Substitutions in a minibinder against ribonuclease P protein

The target is the ribonuclease P protein component from Cytophagales.

Target sequence: MTTEAANEQQTGQPTRHTFSKEERLCSKRLITLLFSKGSSFNLYPLRFVYYSEPGTTPATTQVVISVSKRHFKRAVDRNRLKRQIREAYRLNKHILLADPAKAPSLLGILYIGKEKKSFQSIQKKLNSGLERCLNT

Starting minibinder sequence: DEEEEYYSEDFRRLFRLREEILRIRRELEAASEDDVELRERLERELERTEEAMVNEYFELMYGDQ

Predicted complex (target, then binder):
């Protein structure tokens, strides 16, 4: 967290495993667009929703990470899962650089599992999901 | 189908609203460009359904316990 915040001041390049403000999908309008027009697939315990605006080439992927408050009622559990997914993304988002033209402009990563999973399990499925986004 | 069996029930309404949006978009694609009344009605339905979907999303993420 603190190291990540310090790196945000210097970011503009994904080579340092940062997760910058520009990479965070926060707009209600863009979230609506993502879920309204995006394609999706599941790699349990994750669901990926992704969208690229036709005719545009955004500089970076905007990502939202979602954990249900109804299912995981304790904030510590939700925050742990969000941190695990965010960390896995930060370490592995370079996968999208293998084909920047196919990288999505908007990406949603939803935790749909009924139980908490280990970081290794989450990272494995996140990496597979990022690769799959490029192949479509 | 098998993936839906593993879904938390919490996401059921959100994904159902997404399916409804896809249906409305298909109807808009099939509608005659000249049928202004139908297209306007479908666009209003789409906007309403998108609003319901995004509201469900934020309720799932940030709503009261």
């Amino acid at each position: 967290m603190t190291t990540e915040a310090a790196n945000e001041q210097q970011t503009g390049q994904p080579t340092r495993h940062t997760f910058s403000k520009e990479e965070r999908l926060c707009s209600k309008r863009l979230i609506t667009l993502l879920f309204s027009k995006g394609s999706s697939f599941n790699l349990y315990p994750l669901r990926f929703v992704y969208y690229s605006e036709p005719g545009t080439t955004p500089a970076t992927t905007q990502v939202v990470i979602s954990v249900s408050k109804r299912h995981f009622k304790r904030a510590v559990d939700r925050n742990r899962l969000k941190r695990q997914i965010r960390e896995a993304y930060r370490l592995n988002k370079h996968i999208l650089l293998a084909d920047p033209a196919k990288a999505p402009s908007l990406l949603g990563i939803l935790y749909i599992g009924k139980e908490k999973k280990s970081f290794q399990s989450i990272q494995k499925k996140l990496n597979s999901g990022l690769e799959r986004c490029l192949n479509t | 189908d098998e993936e839906e069996e593993y879904y938390s029930e919490d996401f059921r309404r959100l994904f159902r609203l997404r399916e409804e949006i896809l249906r409305i978009r298909r109807e808009l694609e099939a509608a005659s460009e000249d049928d202004v009344e139908l297209r306007e009605r479908l666009e209003r339905e789409l906007e309403r359904t998108e609003e319901a979907m995004v509201n469900e999303y934020f309720e799932l993420m940030y709503g009261d316990q």

None of these binders was made or assayed, so all structures and effects on binding are predictions.

The first mutant changes binder Phe11 to Tyr, Glu50 to Lys and Tyr57 to Arg. On the target, Phe11 touches Ser68, Leu110 and Ile112, Glu50 hydrogen-bonds to Ser36, and Tyr57 rests on Ile31, Phe35 and Ser66. The mutant is predicted to bind worse than the starting design, which remains the running best. It has no reliable pose, and the new positive charges may suit this basic target poorly.

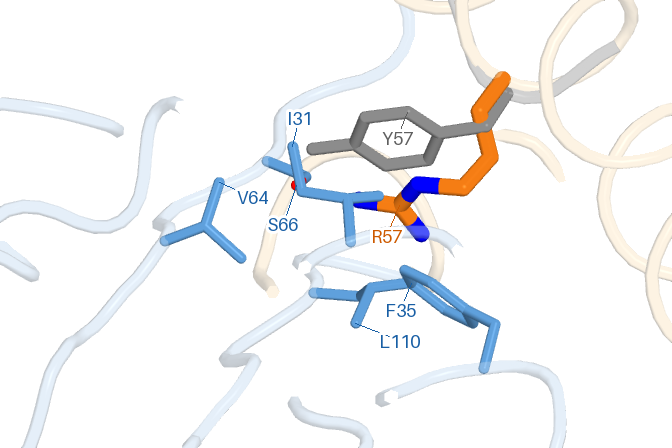
Tyr57 to Arg overlaid on the earlier pose, with the old side chain gray, the new one orange, and target Ile31, Phe35 and Ser66 blue. Here and below, any dashes link polar atoms that lie close in one sampled model; the description keeps to bonds found in a majority of the models.

The next mutant pairs Tyr7 to Thr with Met61 to Asn. Tyr7 hydrogen-bonds to target Asn42 and Arg47, and Met61 lies against target Ser66 and Val67. Predicted binding is reduced. The binder cannot be placed with confidence, perhaps because the shorter, polar side chains cover less surface.

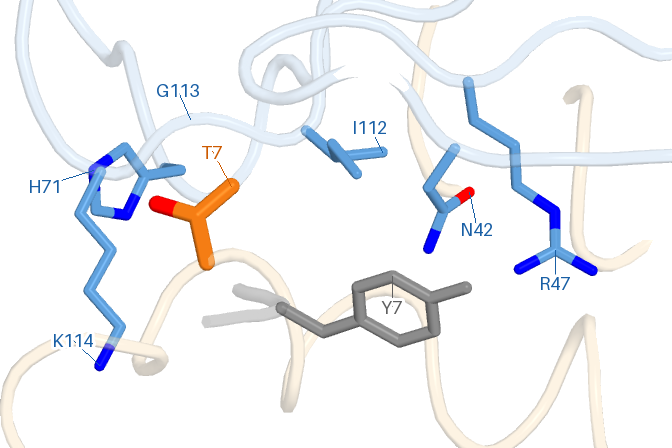
Tyr7 to Thr overlaid on the earlier pose, near target Asn42, Arg47 and Ile112.

Phe11 to Met comes with Glu51 to Gln and Leu60 to Gln. Phe11 covers target Leu110 and Ile112, Glu51 has no steady partner, and Leu60 meets target Lys69 and Arg70. By the model, this mutant is less likely to bind. Its pose is uncertain, so contacts cannot identify the cause.

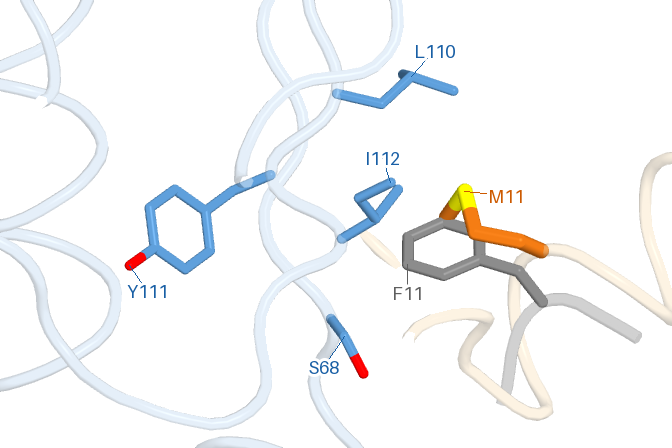
Phe11 to Met beside target Ser68, Leu110, Tyr111 and Ile112.

Arg18 to Gln is tried alone. In the binder's second helix, Arg18 hydrogen-bonds to the backbone of target Phe35 and Gly38 and lies close to target Arg47. The modelled interaction gets much stronger, and this mutant becomes the running best. Gln18 keeps the contact with Phe35 and adds hydrogen bonds to target Ser40 and Arg47. The neutral amide probably turns repulsion between positive charges into a favorable polar contact.

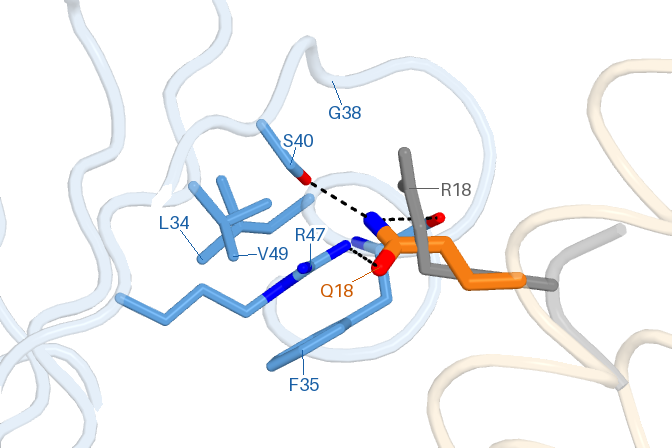
Arg18 to Gln among target Phe35, Gly38, Ser40 and Arg47.

With Gln18 carried forward, a mutant combines Tyr6 to Met, Leu14 to Met and Leu60 to Glu. Tyr6 grazes target Tyr44, Leu14 grazes target Phe35 and Leu110, and Leu60 pairs its backbone with target Lys69 and Arg70. Predicted binding is greatly reduced. Glu60 forms a salt bridge with Arg70, but the binder shifts and that backbone pairing disappears, as does the bond from binder Ser8 to target Ile112. The charge pair apparently cannot offset the losses.

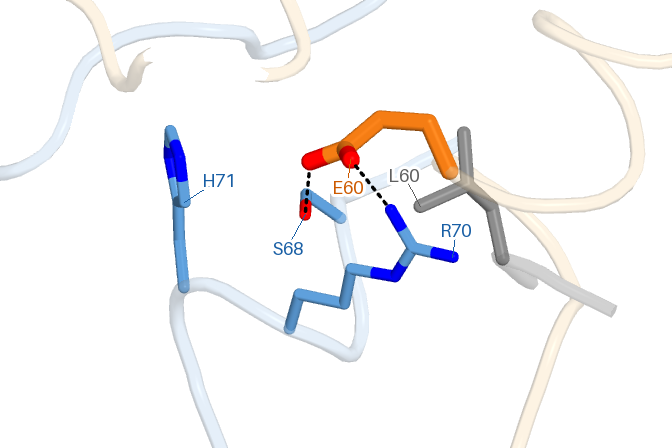
Leu60 to Glu near target Ser68, Arg70 and His71.

Leu60 to Ile alters only the side chain that leans on target Arg70. Predicted binding is essentially unchanged, and the running best stands. Ile60 rests on target Ser68 instead and keeps the backbone bonds to target Lys69 and Arg70, suggesting that an aliphatic residue of equal size preserves the fit to this loop.

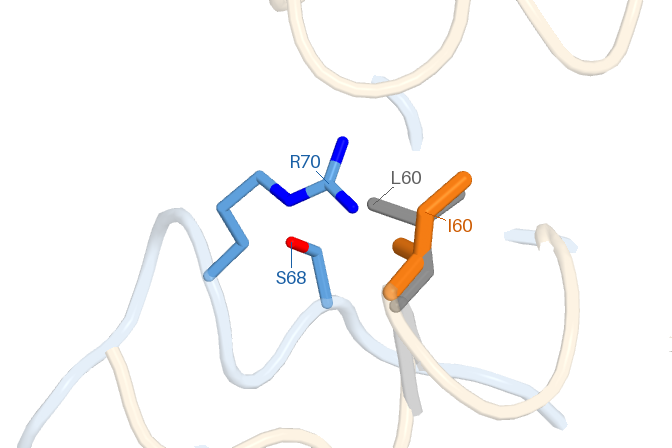
Leu60 to Ile beside target Ser68 and Arg70.

Tyr6 to Leu replaces a first-helix ring that only brushes target Tyr44 and Lys114. The mutant is predicted to bind about as well and is not retained. Leu6 settles against Tyr44, so the binder's ring seems dispensable here.

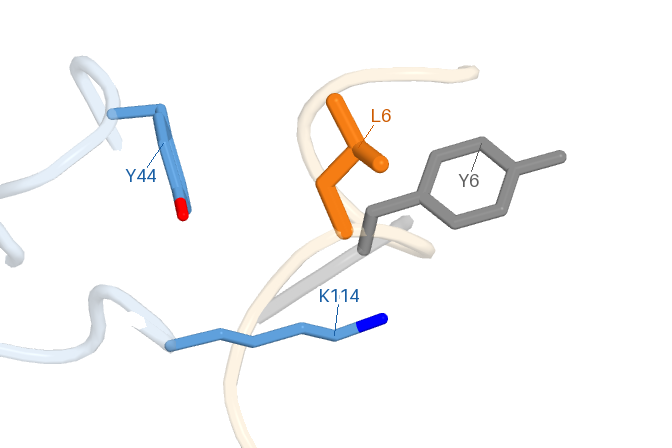
Tyr6 to Leu near target Tyr44 and Lys114.

In the third helix, Tyr57 to Ile accompanies Leu60 to Glu. Tyr57 covers target Ile31 and Phe35 and hydrogen-bonds to target Ser66, while Leu60 lies along target Lys69 and Arg70. The pair is predicted to weaken binding sharply, and no dependable pose emerges. Isoleucine lacks tyrosine's reach and hydroxyl, although Glu60 may share the responsibility.

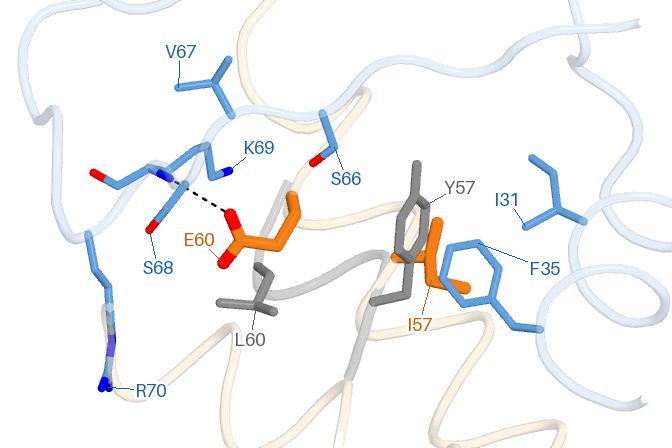
Tyr57 to Ile and Leu60 to Glu with target Ile31, Phe35, Ser66, Lys69 and Arg70.

Another mutant takes Glu50 to Gly and Leu60 to His, replacing residues that contact target Ser36 and Arg70, respectively. It is far less likely to bind, by the model, and its placement is unresolved. Glycine removes a hydrogen-bonding side chain and may loosen the helix, but its effect cannot be separated from that of histidine.

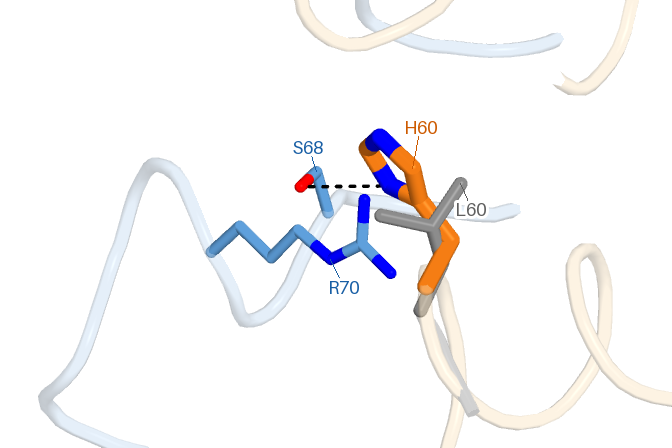
Leu60 to His beside target Ser68 and Arg70.

Glu4 to Arg is combined with Leu60 to Phe. Glu4 skims target Asn42, and Leu60 holds the backbone of target Lys69 and Arg70. The modelled interaction gets weaker. Arg4 finds no steady partner, while Phe60 spreads over target Ser66, Val67, Ser68, Leu110 and Ile112 in a shifted pose. The bulky ring may gain this packing at the expense of its backbone bonds, which are lost.

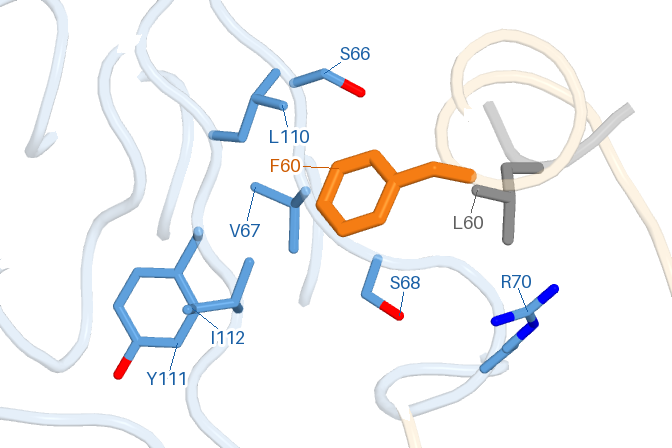
Leu60 to Phe among target Ser66, Val67, Ser68, Leu110 and Ile112.

Phe11 to Met is next paired with Leu60 to Val. Phe11 sits on target Ser68, Leu110, Tyr111 and Ile112, and Leu60 on target Arg70. This mutant is predicted to bind much worse. Met11 retains only Ile112, Val60 lacks the backbone bond to Arg70, and binder Asp10 parts from target His71. Loosening neighboring contacts together may be the cause.

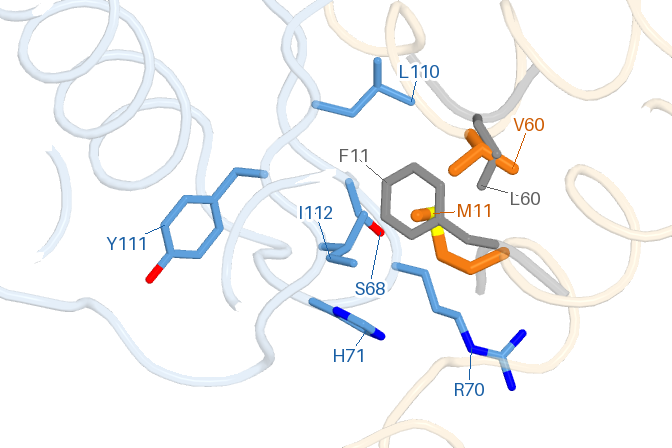
Phe11 to Met and Leu60 to Val with target Ser68, Arg70, Leu110 and Ile112.

Tyr6 to Trp, Asp10 to Gln and Phe15 to Trp are tried together. On the target, Tyr6 lightly touches Tyr44, Asp10 meets Arg70 and His71, and Phe15 lies on Arg47 and Ile112. Predicted binding is severely reduced, with no trustworthy pose. Crowding by the larger rings and loss of an acid near Arg70 are both plausible reasons.

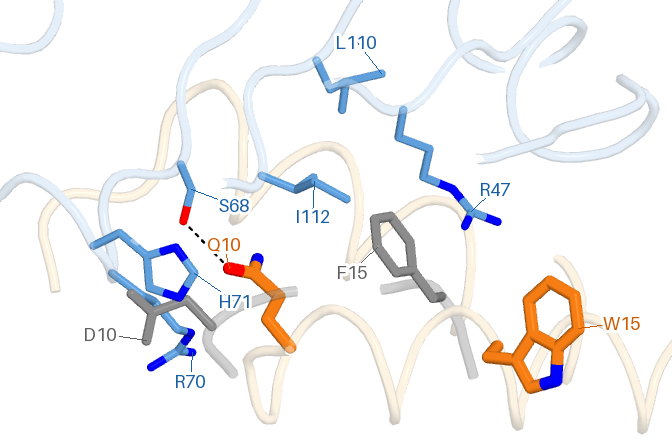
Asp10 to Gln and Phe15 to Trp near target Arg47, Arg70, His71 and Ile112.

A further mutant carries Arg25 to Gln, Glu50 to Lys and Asn55 to Glu. Arg25 and Glu50 both hydrogen-bond to target Ser36, Arg25 also adjoins target Lys37, and Asn55 grazes target Lys28. The substitutions are predicted to weaken binding. Neither Gln25 nor Lys50 bonds to Ser36, and binder Gln18 loses its bond to target Ser40. These losses may outweigh any relief of repulsion between Arg25 and Lys37, especially as Lys50 adds a positive charge nearby.

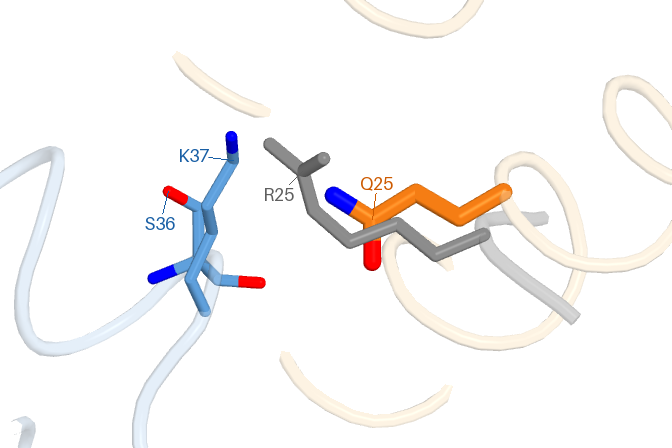
Arg25 to Gln beside target Ser36 and Lys37.

Phe11 to Val is joined by Glu59 to Leu. Phe11 contacts target Ser68 and Leu110 through Ile112, whereas Glu59 scarcely reaches target Arg70. Predicted binding is improved, making this the running best. Val11 touches only Ile112, and Leu59 remains peripheral. The pose shifts, bringing binder Phe15 onto target Asn42 and binder Glu50 into a salt bridge with target Lys37, while binder Ser8 loses its backbone bond to Ile112. Similar changes accompanied poorer mutants, so the contacts do not readily explain the gain.

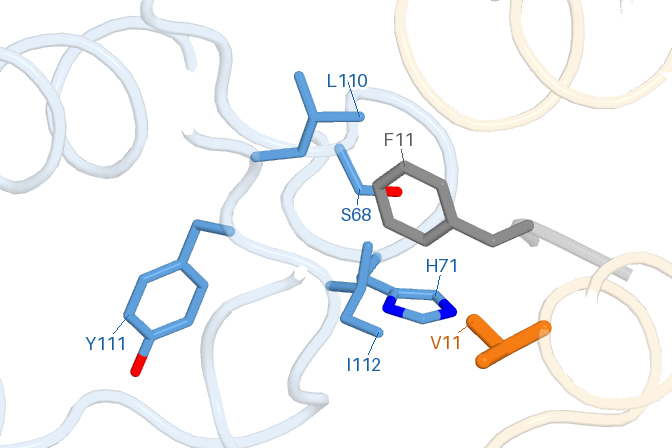
Phe11 to Val near target Ser68, His71, Leu110 and Ile112.

On this background come Tyr6 to Leu, Met53 to Leu and Leu60 to Ile. Tyr6 now rests on target Tyr44, Met53 brushes target Phe35 and Ser36, and Leu60 lies along the target loop from Ser68 to His71. The mutant is more likely to bind, by the model, and becomes the running best. Leu6 and Leu53 keep their predecessors' contacts, and Ile60 keeps the backbone bonds to the loop. Binder Phe15, Arg25 and Leu59 gain contacts with target Ile112, Ser36 and Arg70, respectively. A closer overall fit may be responsible, but no single substitution can be credited.

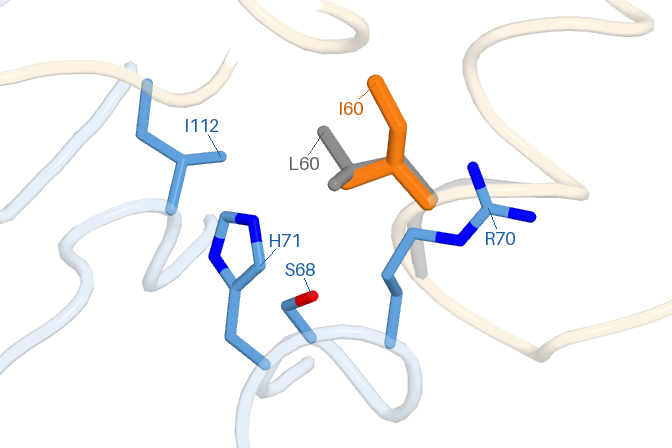
Leu60 to Ile among target Ser68, Arg70, His71 and Ile112.

Phe15 to Lys, Leu53 to Phe and Val54 to Ser follow. Phe15 covers target Asn42, Arg47 and Ile112, Leu53 skims target Phe35 and Ser36, and Val54 sits against target Thr32, Phe35 and Ser36. The modelled interaction becomes far weaker, and the pose is undetermined. Lysine near Arg47 could introduce repulsion, while the other substitutions may disturb packing around Phe35.

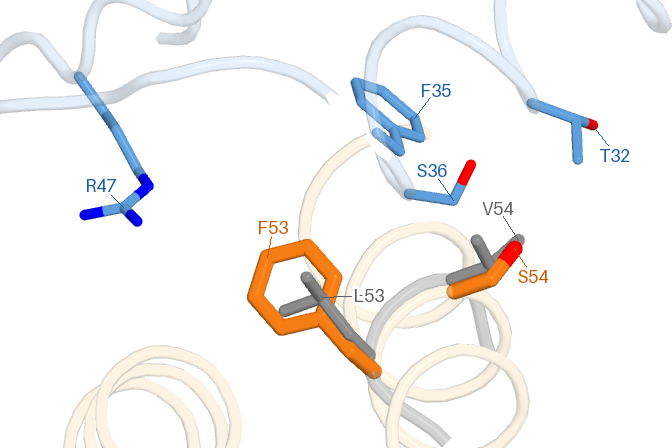
Leu53 to Phe and Val54 to Ser overlaid on the earlier pose, with target Thr32, Phe35, Ser36 and Arg47.

Glu19 to Arg is paired with Val54 to Ala. Glu19 makes no lasting target contact, and Val54 touches target Thr32, Phe35 and Ser36. Predicted binding is about the same, so the running best is kept. Ala54 reaches only Ser36, but binder Phe58 gains contact with target Ile31 and Thr32, which may compensate.

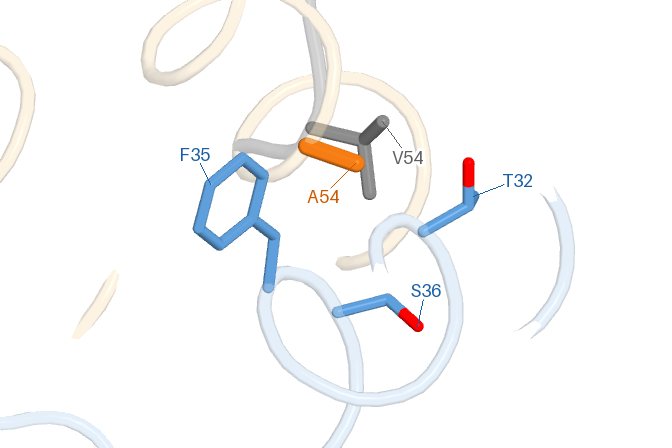
Val54 to Ala beside target Thr32, Phe35 and Ser36.

The best design overall carries Tyr6 to Leu, Phe11 to Val, Arg18 to Gln, Met53 to Leu, Glu59 to Leu and Leu60 to Ile. It has a confidently modelled interface and is predicted to bind far better than the starting design.

Final sequence: DEEEELYSEDVRRLFRLQEEILRIRRELEAASEDDVELRERLERELERTEEALVNEYFLIMYGDQ

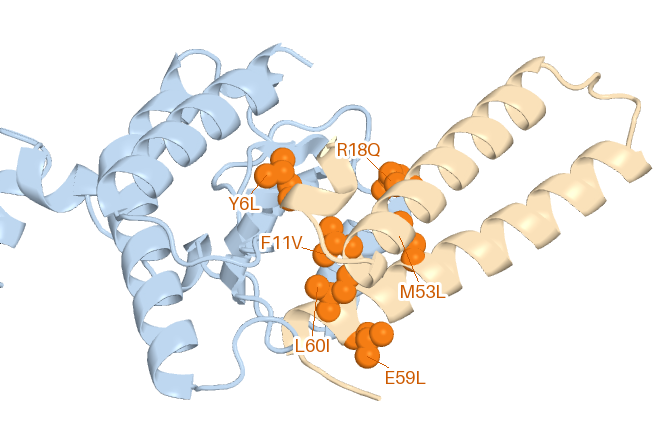
The final complex, with the target pale blue, the binder pale orange and the substituted side chains as orange spheres.

The predictions favor a binder that covers this target's exposed nonpolar groups while keeping positive charge away from target Arg47. The clearest evidence is for neutral, polar Gln over Arg at binder position 18, although Gln18 is no longer a main contact in the final pose. Aromatic side chains carry much of that interface: Tyr7 on target Tyr44 and Ile112, Phe15 on target Asn42, Arg47 and Ile112, Tyr57 on target Phe35, Arg47, Val49 and Leu110, and Phe58 on target Lys28 and Phe35. Met61 adds a long nonpolar side chain against target Ser66 through Ser68. Aliphatic residues suffice at binder positions 6, 11 and 54, though Val11 is seen only together with Leu59.

At binder position 60, the predictions favor Leu or Ile, which preserve backbone pairing with target Lys69 and Arg70. Acidic Asp10 and Glu50 complement target Arg70 and Lys37, and Ser8 and Arg25 supply hydrogen bonds to target His71 and Ser36. The predictions disfavor polar, charged, aromatic or smaller residues at binder position 60, Lys or Gly at 50, Met or Tyr at 11, and the replacements tried for Tyr7, Asp10, Phe15, Tyr57 and Met61. These cautions all come from mutants with several substitutions, so each is less certain than the preference at position 18.